Researcher: The site on Prp, a ribosomal processing cysteine protease from Treponema, mixes greasy side chains with charges and exposed backbone. A binder has to cover the first without leaving the others short of polar partners. We start from a 94-residue helical minibinder.

Target: MTEVTLSCGRNGAVKTCEANGHACSSRKGSDVVCAAVSALLKTAMLVLSHTENVAFDADVSARGKLAFRADMQENLGGPDKIEAESRLRCVADFIRSGVSSVSDEYPGYVLLRENTIG

Starting binder: MKEVIKEYFDSEEYREELKEKVRKSKDLDELEEILKERARDFQKMLKNVQKRYRQDPEYKKKNEKAVDEVIKAFFDVLDVIMKRMDELEEEENN

A model of the two together, with the target as the first chain:
């Protein structure tokens, strides 16, 4: 089973996302779910890498783990803060919707855990 | 700013050689060290790119596609490392 843990701030902005079980087995249905979840996180990381008002860290140094951490840069002014929050919320929505779709198609192969920080 | 990106990236030839080394490896500790080194270099590259984005609005416009290609190339090698670690882990469990 692939587990995805999505942690967001009170405003819905993504703070961390971690997929465990990334070391996909070669078993059929399991391979598809792992590939789909990996694609969701990799795409989120590509988007966040281009968001200059976001501090973004990738954590891919552990076996079977694909994870990132994101936060707004400190001392952002109004328009920049609103934009950064909106982008971080969009990434959370993207991951949540994507994992939900995979779970609907492959019941019992992926679990989404959500937390609120702060 | 191609020079900054090239400093933290590797050539296609090097990446292909590394993937072949990984595919032949039978040593999980070796693979974990390769993974950690690649991850560290990747994070350093990301920090530098984001710093440049904040310092120079034109940098992002000129280099966004090149940065995407570097990130995708990192993921390609990462996938090969992770797959090989899986294969060796399954062999240990049999």
């Amino acid at each position: 089973m692939t587990e995805v843990t999505l942690s967001c701030g009170r405003n819905g902005a993504v703070k961390t996302c971690e997929a465990n079980g990334h070391a996909c087995s070669s078993r059929k249905g399991s391979d598809v779910v792992c590939a789909a979840v990996s694609a969701l996180l990799k795409t989120a990381m590509l988007v966040l890498s281009h968001t200059e008002n976001v501090a973004f860290d990738a954590d891919v140094s552990a076996r079977g783990k694909l994870a990132f951490r994101a936060d707004m840069q400190e001392n952002l002014g109004g328009p920049d803060k609103i934009e950064a929050e909106s982008r971080l919320r969009c990434v959370a929505d993207f991951i949540r919707s994507g994992v939900s779709s995979v779970s609907d198609e492959y019941p019992g192969y992926v679990l989404l855990r959500e937390n609120t920080i702060g | 700013m191609k020079e900054v990106i090239k400093e933290y990236f590797d050539s296609e030839e090097y990446r292909e050689e590394l993937k072949e080394k990984v595919r032949k490896s039978k040593d999980l500790d070796e693979l974990e060290e390769i993974l950690k080194e690649r991850a560290r270099d990747f994070q350093k590259m990301l920090k530098n790119v984001q710093k440049r984005y904040r310092q120079d609005p034109e940098y992002k416009k000129k280099n966004e596609k090149a940065v995407d290609e570097v990130i995708k190339a990192f993921f390609d090698v990462l996938d090969v490392i992770m797959k090989r670690m899986d294969e060796l882990e399954e062999e240990e469990n049999n």

Modeller: Every structure and binding outcome here is computed, and nothing is measured. The binder's third helix lies along the target's F56 to R63, while its fourth crosses the target helix bearing K42, M45, L46 and H50.

Researcher: Tell me if L28M+K36R+Q43E+D86E in the binder compromises binding.

Modeller: Yes, severely, by prediction. No reliable pose emerges. Binder Q43 starts out hydrogen-bonded to target D57 and the backbone of F56 and A58. Glutamate there might repel D57, but four simultaneous replacements obscure the cause.

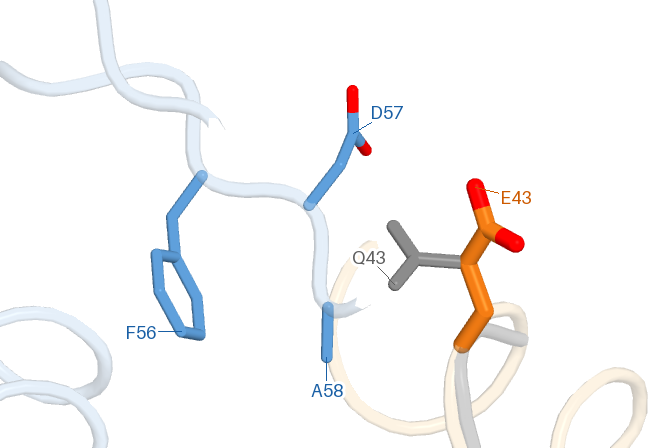
Q43E overlaid on the earlier pose near target F56, D57 and A58, with old side chains gray, new ones orange and target residues blue. Dashes in these pictures mark polar contacts in a single prediction; the discussion ignores those that don't recur across predictions.

Researcher: What's your best estimate for K47R+Y53L+K60S+E64H: stronger, weaker or preserved binding?

Modeller: Much weaker, by this estimate, with no dependable pose. In the starting design, binder Y53, K60 and E64 surround target H50, and K60 also pairs with target E52. Leucine lacks tyrosine's hydroxyl, and serine lacks lysine's reach and charge, so that cluster may unravel.

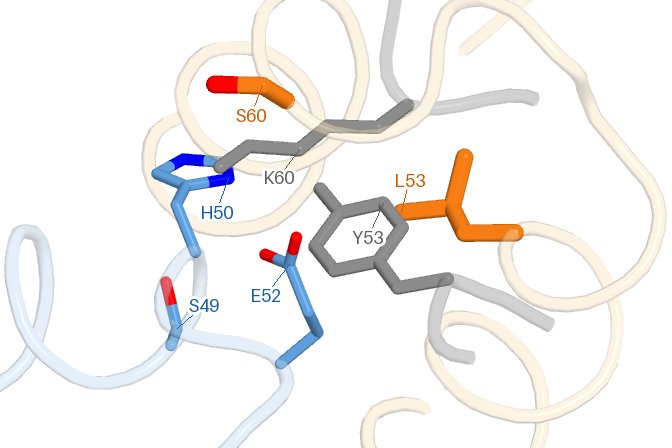
Y53L and K60S overlaid on the earlier pose beside target S49, H50 and E52.

Researcher: What happens if we go with A39G+Q43A+M82N?

Modeller: Predicted binding improves, making this the incumbent. Binder positions 39 and 43 shrink and now only graze the target strand and its following loop, giving up Q43's hydrogen bonds. N82 donates a hydrogen bond to target G64's backbone, which methionine's side chain cannot do, and binder R40 gains a backbone hydrogen bond with target S61. Smaller residues may let the helix settle differently, though the credit is shared.

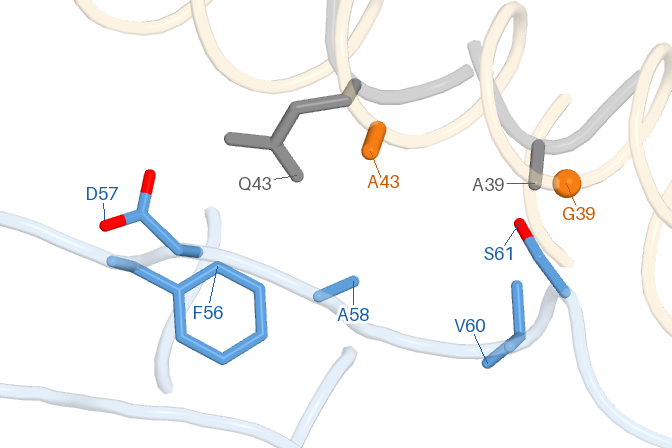
Q43A and A39G facing target F56, D57, A58, V60 and S61.

Researcher: How would binding shift with K47Y+R54K+V67D+F75R?

Modeller: It would likely weaken, and the pose changes. Binder position 47 loses its salt bridge to target D57, and 67 leaves target H50. Position 75 abandons target K42 and M45 for M1, L111 and a salt bridge with E3. Arginine plausibly suits the original greasy, positively charged spot poorly.

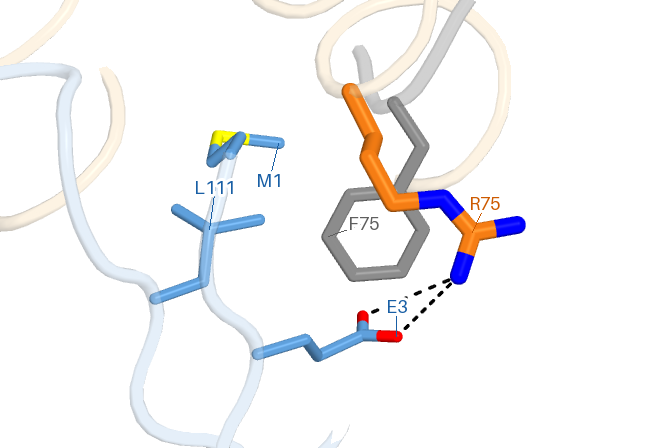
F75R near target M1, E3 and L111, with the old binder overlaid on the new pose.

Researcher: How's binding affected by Y53H+K60S+D79W?

Modeller: Very negatively, in the prediction. Binder positions 53 and 60 both let go of target H50. W79 rests against target A23, C34 and A35 but forfeits the salt bridge to K42. The new packing apparently cannot repay those polar losses.

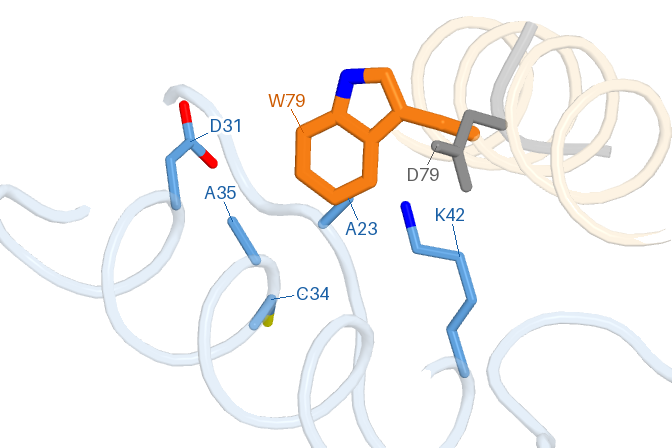
D79W among target A23, D31, C34, A35 and K42.

Researcher: Tell me if L28W+V67T+F75E compromises binding.

Modeller: Yes, predicted binding drops sharply, leaving no credible pose. Binder L28 has no steady contact in the incumbent, whereas V67 touches target H50 and F75 covers target K42 and M45. Glutamate could complement the lysine's charge, but probably cannot replace a ring lying against nonpolar carbon.

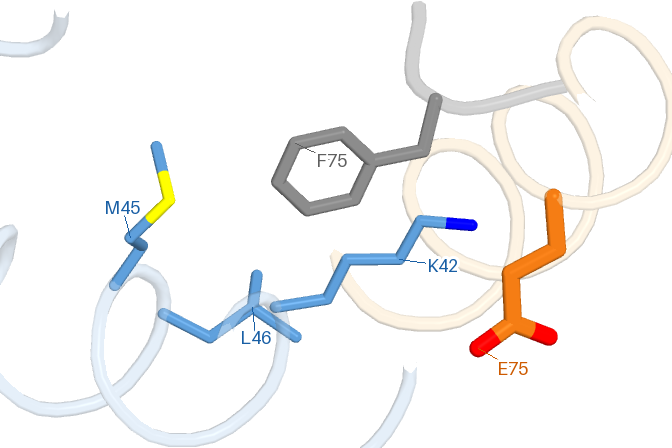
F75E overlaid on the earlier pose by target K42, M45 and L46.

Researcher: Would you estimate that R54E+D68V strengthens, weakens or preserves binding?

Modeller: Preserves it, by this estimate, so the incumbent stays. Binder E54 hydrogen-bonds to target Q73, which arginine only brushes. V68 still leans on target H50 without aspartate's hydrogen bond. Either that bond is dispensable or the two changes offset each other.

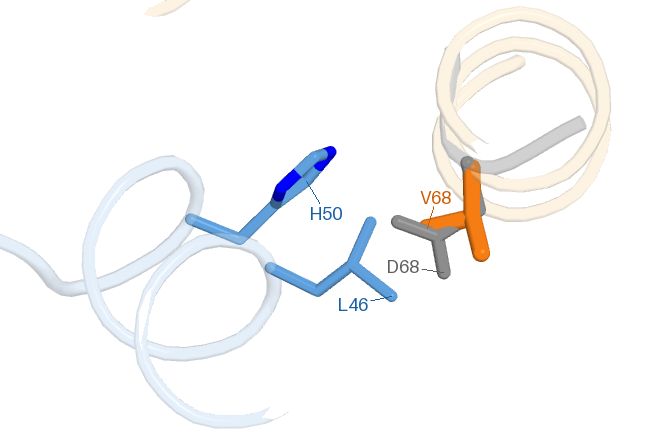
D68V beside target L46 and H50.

Researcher: What happens with A43L+L78F?

Modeller: Predicted binding gets weaker. Binder L43 presses on target D57, and F78 reaches further onto target V60. Meanwhile binder L35, R40 and F74 lose contacts with the target's V60 to R63 loop. Added bulk may hold the helices away.

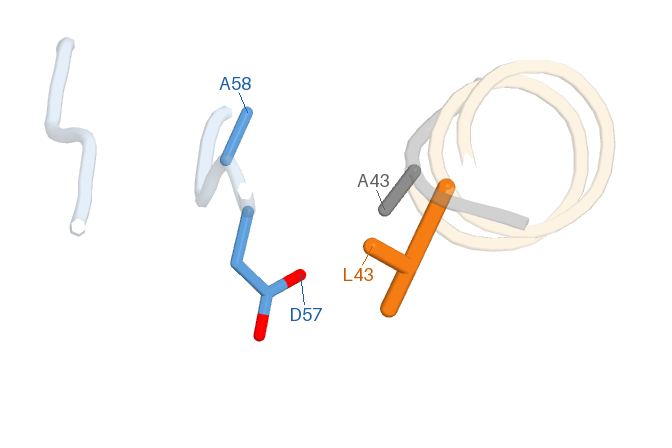
A43L opposite target D57 and A58.

Researcher: How would binding shift if the binder took on G39A+A73S+F75M+D79K?

Modeller: It would likely weaken greatly, and the pose becomes uncertain. Binder F75 and D79 both engage target K42 in the incumbent. Methionine removes the flat ring and lysine turns attraction into repulsion, so either could contribute. Alanine at 39 is compatible with the starting pose, making it a lesser suspect.

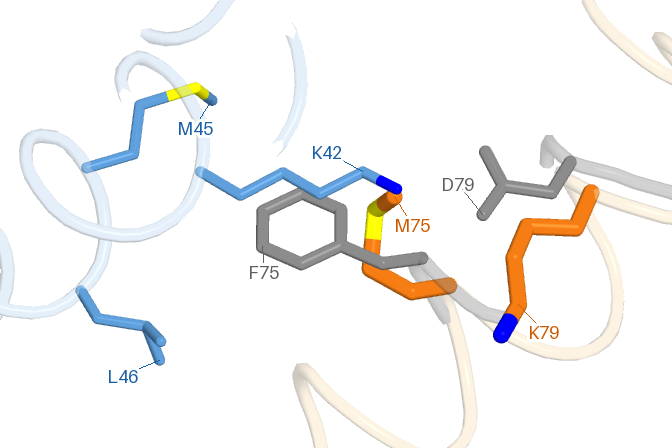
F75M and D79K overlaid on the earlier pose near target K42, M45 and L46.

Researcher: How's binding affected by Q50E+L78F?

Modeller: It isn't, really, in the prediction, and the incumbent stands. Binder position 50 trades a hydrogen bond to target F56's backbone for contact with A55. F78 again sits on target V60, with the same loop contacts lost as in the A43L trial. Those losses therefore don't explain that earlier decline, and suspicion shifts to leucine beside the target's charged D57.

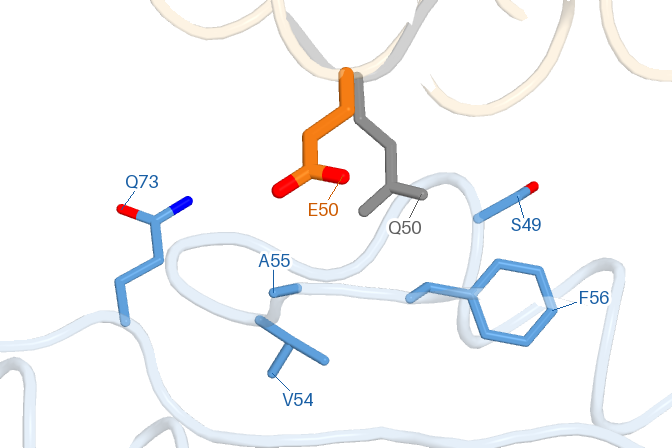
Q50E near target S49, V54, A55, F56 and Q73.

Researcher: Tell me if G39D+R40M+F75Y+D79T compromises binding.

Modeller: Yes, heavily, by prediction, with no trustworthy pose. Aspartate puts a charge where binder G39 skims target V60 and S61. Threonine cannot keep the salt bridge to target K42, and the neighbouring ring gains a hydroxyl. Any of these could hurt.

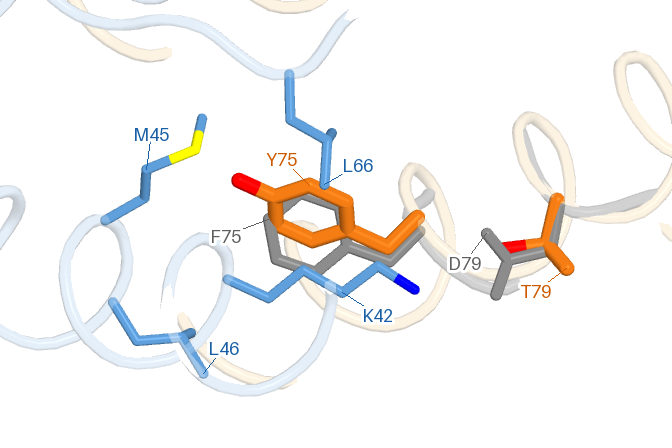
F75Y and D79T overlaid on the earlier pose by target K42, M45, L46 and L66.

Researcher: What's your best estimate of binding with F75Y+M85R?

Modeller: Far weaker, by this estimate, and again without a reliable pose. Tyrosine may bury an unpartnered hydroxyl where binder F75 meets target K42 and M45. However, binder M85 rests on target R63, so arginine there could be repelled. This trial cannot separate the two.

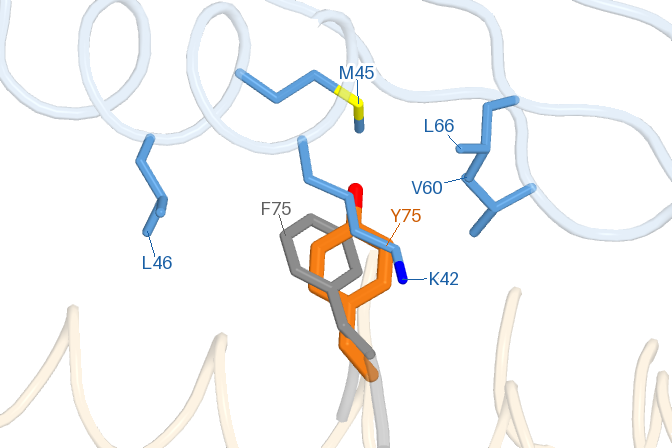
F75Y overlaid on the earlier pose among target K42, M45, L46, V60 and L66.

Researcher: What happens if we go with K60R+D68N+M85E?

Modeller: Binding is expected to weaken. Binder N68 keeps its contacts with target H50, and E85 still touches target R63. R60 retains the hydrogen bond to H50's backbone but loses the packing against it and the salt bridge to target E52. That suggests lysine's shape matters as well as its charge.

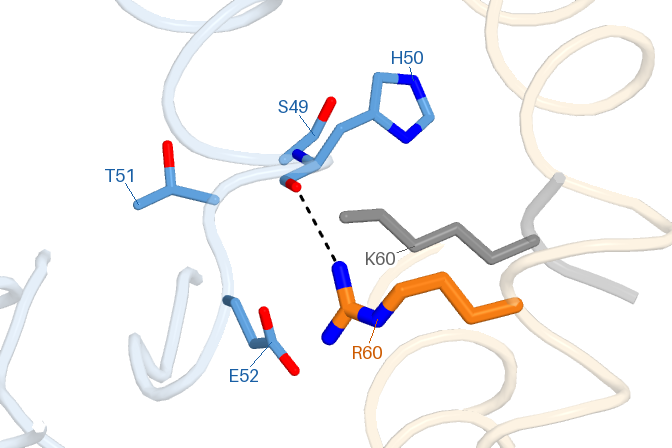
K60R beside target S49, H50, T51 and E52.

Researcher: How would binding shift with M45A+K72M in the binder?

Modeller: It would probably strengthen, and this becomes the incumbent. Binder position 45 has no steady target contact before or after. M72 lies on target L46 as lysine did, and an uncharged chain plausibly suits that leucine better. Binder K36 gains a backbone hydrogen bond with target S61, although binder F42 and L46 lose packing. Neither replacement is isolated.

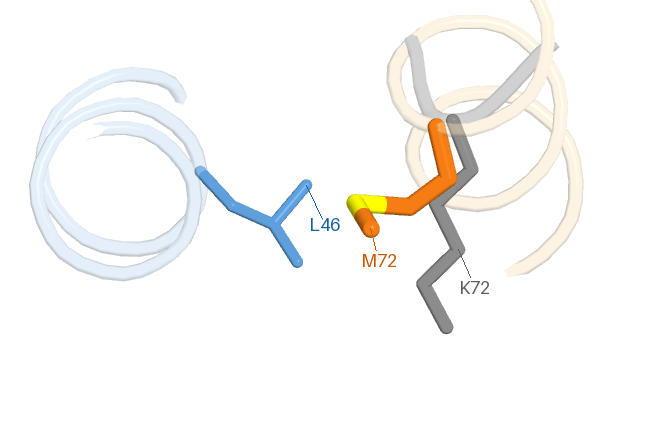
K72M against target L46.

Researcher: How's binding affected by V4A+V22A+D68K+E92A?

Modeller: Positively, in the prediction, so these carry forward too. None of the three alanine positions makes steady target contact. Binder K68 gives up aspartate's hydrogen bond and lays its long chain across target L46 and H50. Binder Y53 regains its hydrogen bond to H50, and binder L46 settles on target S49 and F56. Better packing may explain the gain, but the alanines could act indirectly.

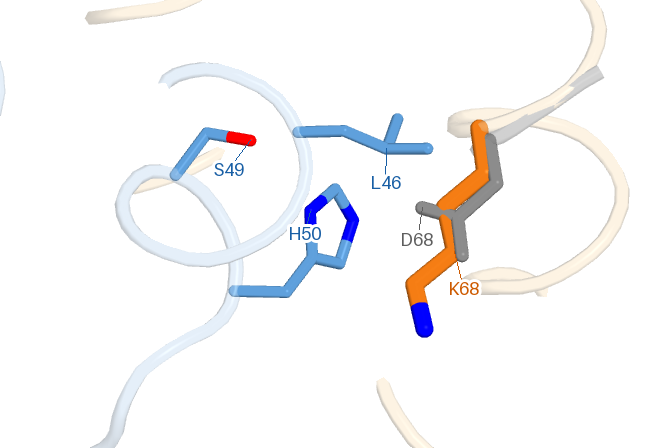
D68K alongside target L46, S49 and H50.

Researcher: Tell me if L35Y+Y53N+K60H+I71V compromises binding.

Modeller: Yes, the predicted loss is large. Binder Y35 keeps leucine's contacts with target S61 to R63, and V71 still touches target L46. But N53 no longer holds target H50, and H60 loses both the hydrogen bond to its backbone and the salt bridge to target E52. These shorter side chains probably undo the grip there.

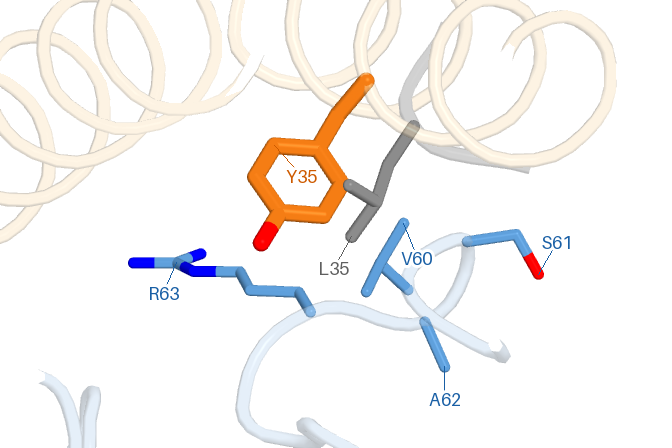
L35Y against target V60, S61, A62 and R63.

Researcher: Would you estimate that N63H+K68D+L78F strengthens, weakens or preserves binding?

Modeller: Weakens, by this estimate. Binder position 63 stays clear of the target, and F78 remains on target V60. D68 recovers its hydrogen bond to target H50, yet binder L46 and Q50 lose contact with target S49. This fits a preference for lysine at 68 without establishing it.

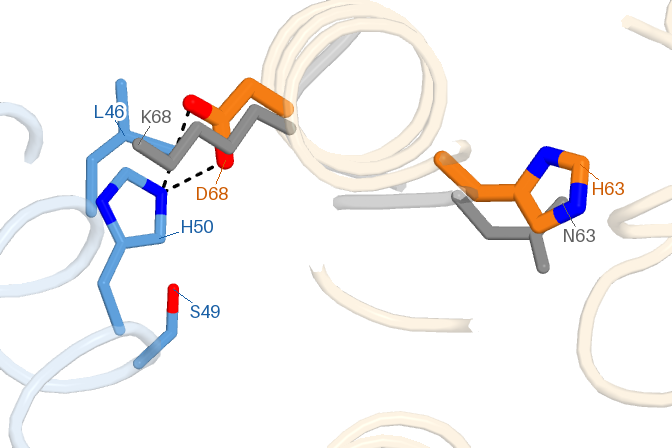
K68D and N63H, with target L46, S49 and H50.

Researcher: What happens with Y53L+K68L?

Modeller: Predicted binding gets much weaker. Binder L53 loses both the hydrogen bond and the packing against target H50, while L68 touches H50 but no longer target L46. Valine at 68 is tolerated in an earlier trial, whereas every variant lacking Y53 fares far worse, so the tyrosine is the likelier cause.

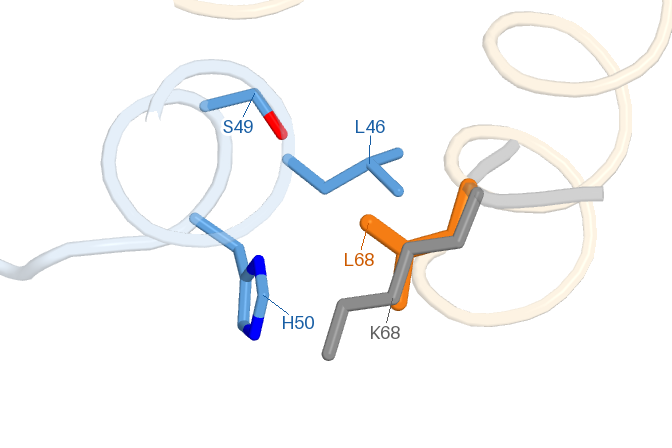
K68L near target L46, S49 and H50.

Researcher: Which design comes out best overall?

Modeller: The one combining A39G+Q43A+M82N, M45A+K72M and V4A+V22A+D68K+E92A. It has a confidently modelled interface and is predicted to bind far better than the start.

Final binder: MKEAIKEYFDSEEYREELKEKARKSKDLDELEEILKERGRDFAKALKNVQKRYRQDPEYKKKNEKAVKEVIMAFFDVLDVINKRMDELEEEANN

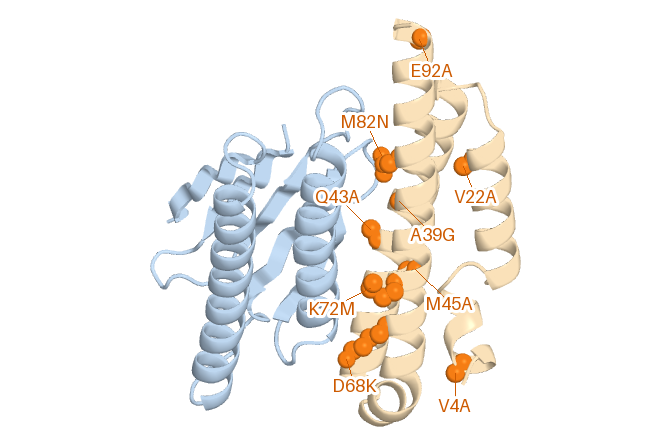
The final complex, with the target pale blue, the binder pale orange and side chains that differ from the start as orange spheres.

Researcher: So what does this target want from a binder?

Modeller: The predictions favor a close grip on target H50, with binder Y53 supplying a ring and hydroxyl, and K60 reaching both H50's backbone and target E52. They favor nonpolar carbon over target L46, from binder I71, M72 and the stem of K68. At target K42 and M45, they favor binder F75 beside an acidic D79.

Along the target strand and loop, they favor small residues at binder 39 and 43, K47 opposite target D57, and N82 bonding to target G64's backbone. In the final model, binder L35 and M85 flank target R63, while D86 and E89 balance its charge.

They disfavor replacing binder Y53, K60 or F75, even with similar residues, putting bulk at 43, or facing target K42, D57 or R63 with a like charge. Because replacements come in groups, each of these preferences is an inference.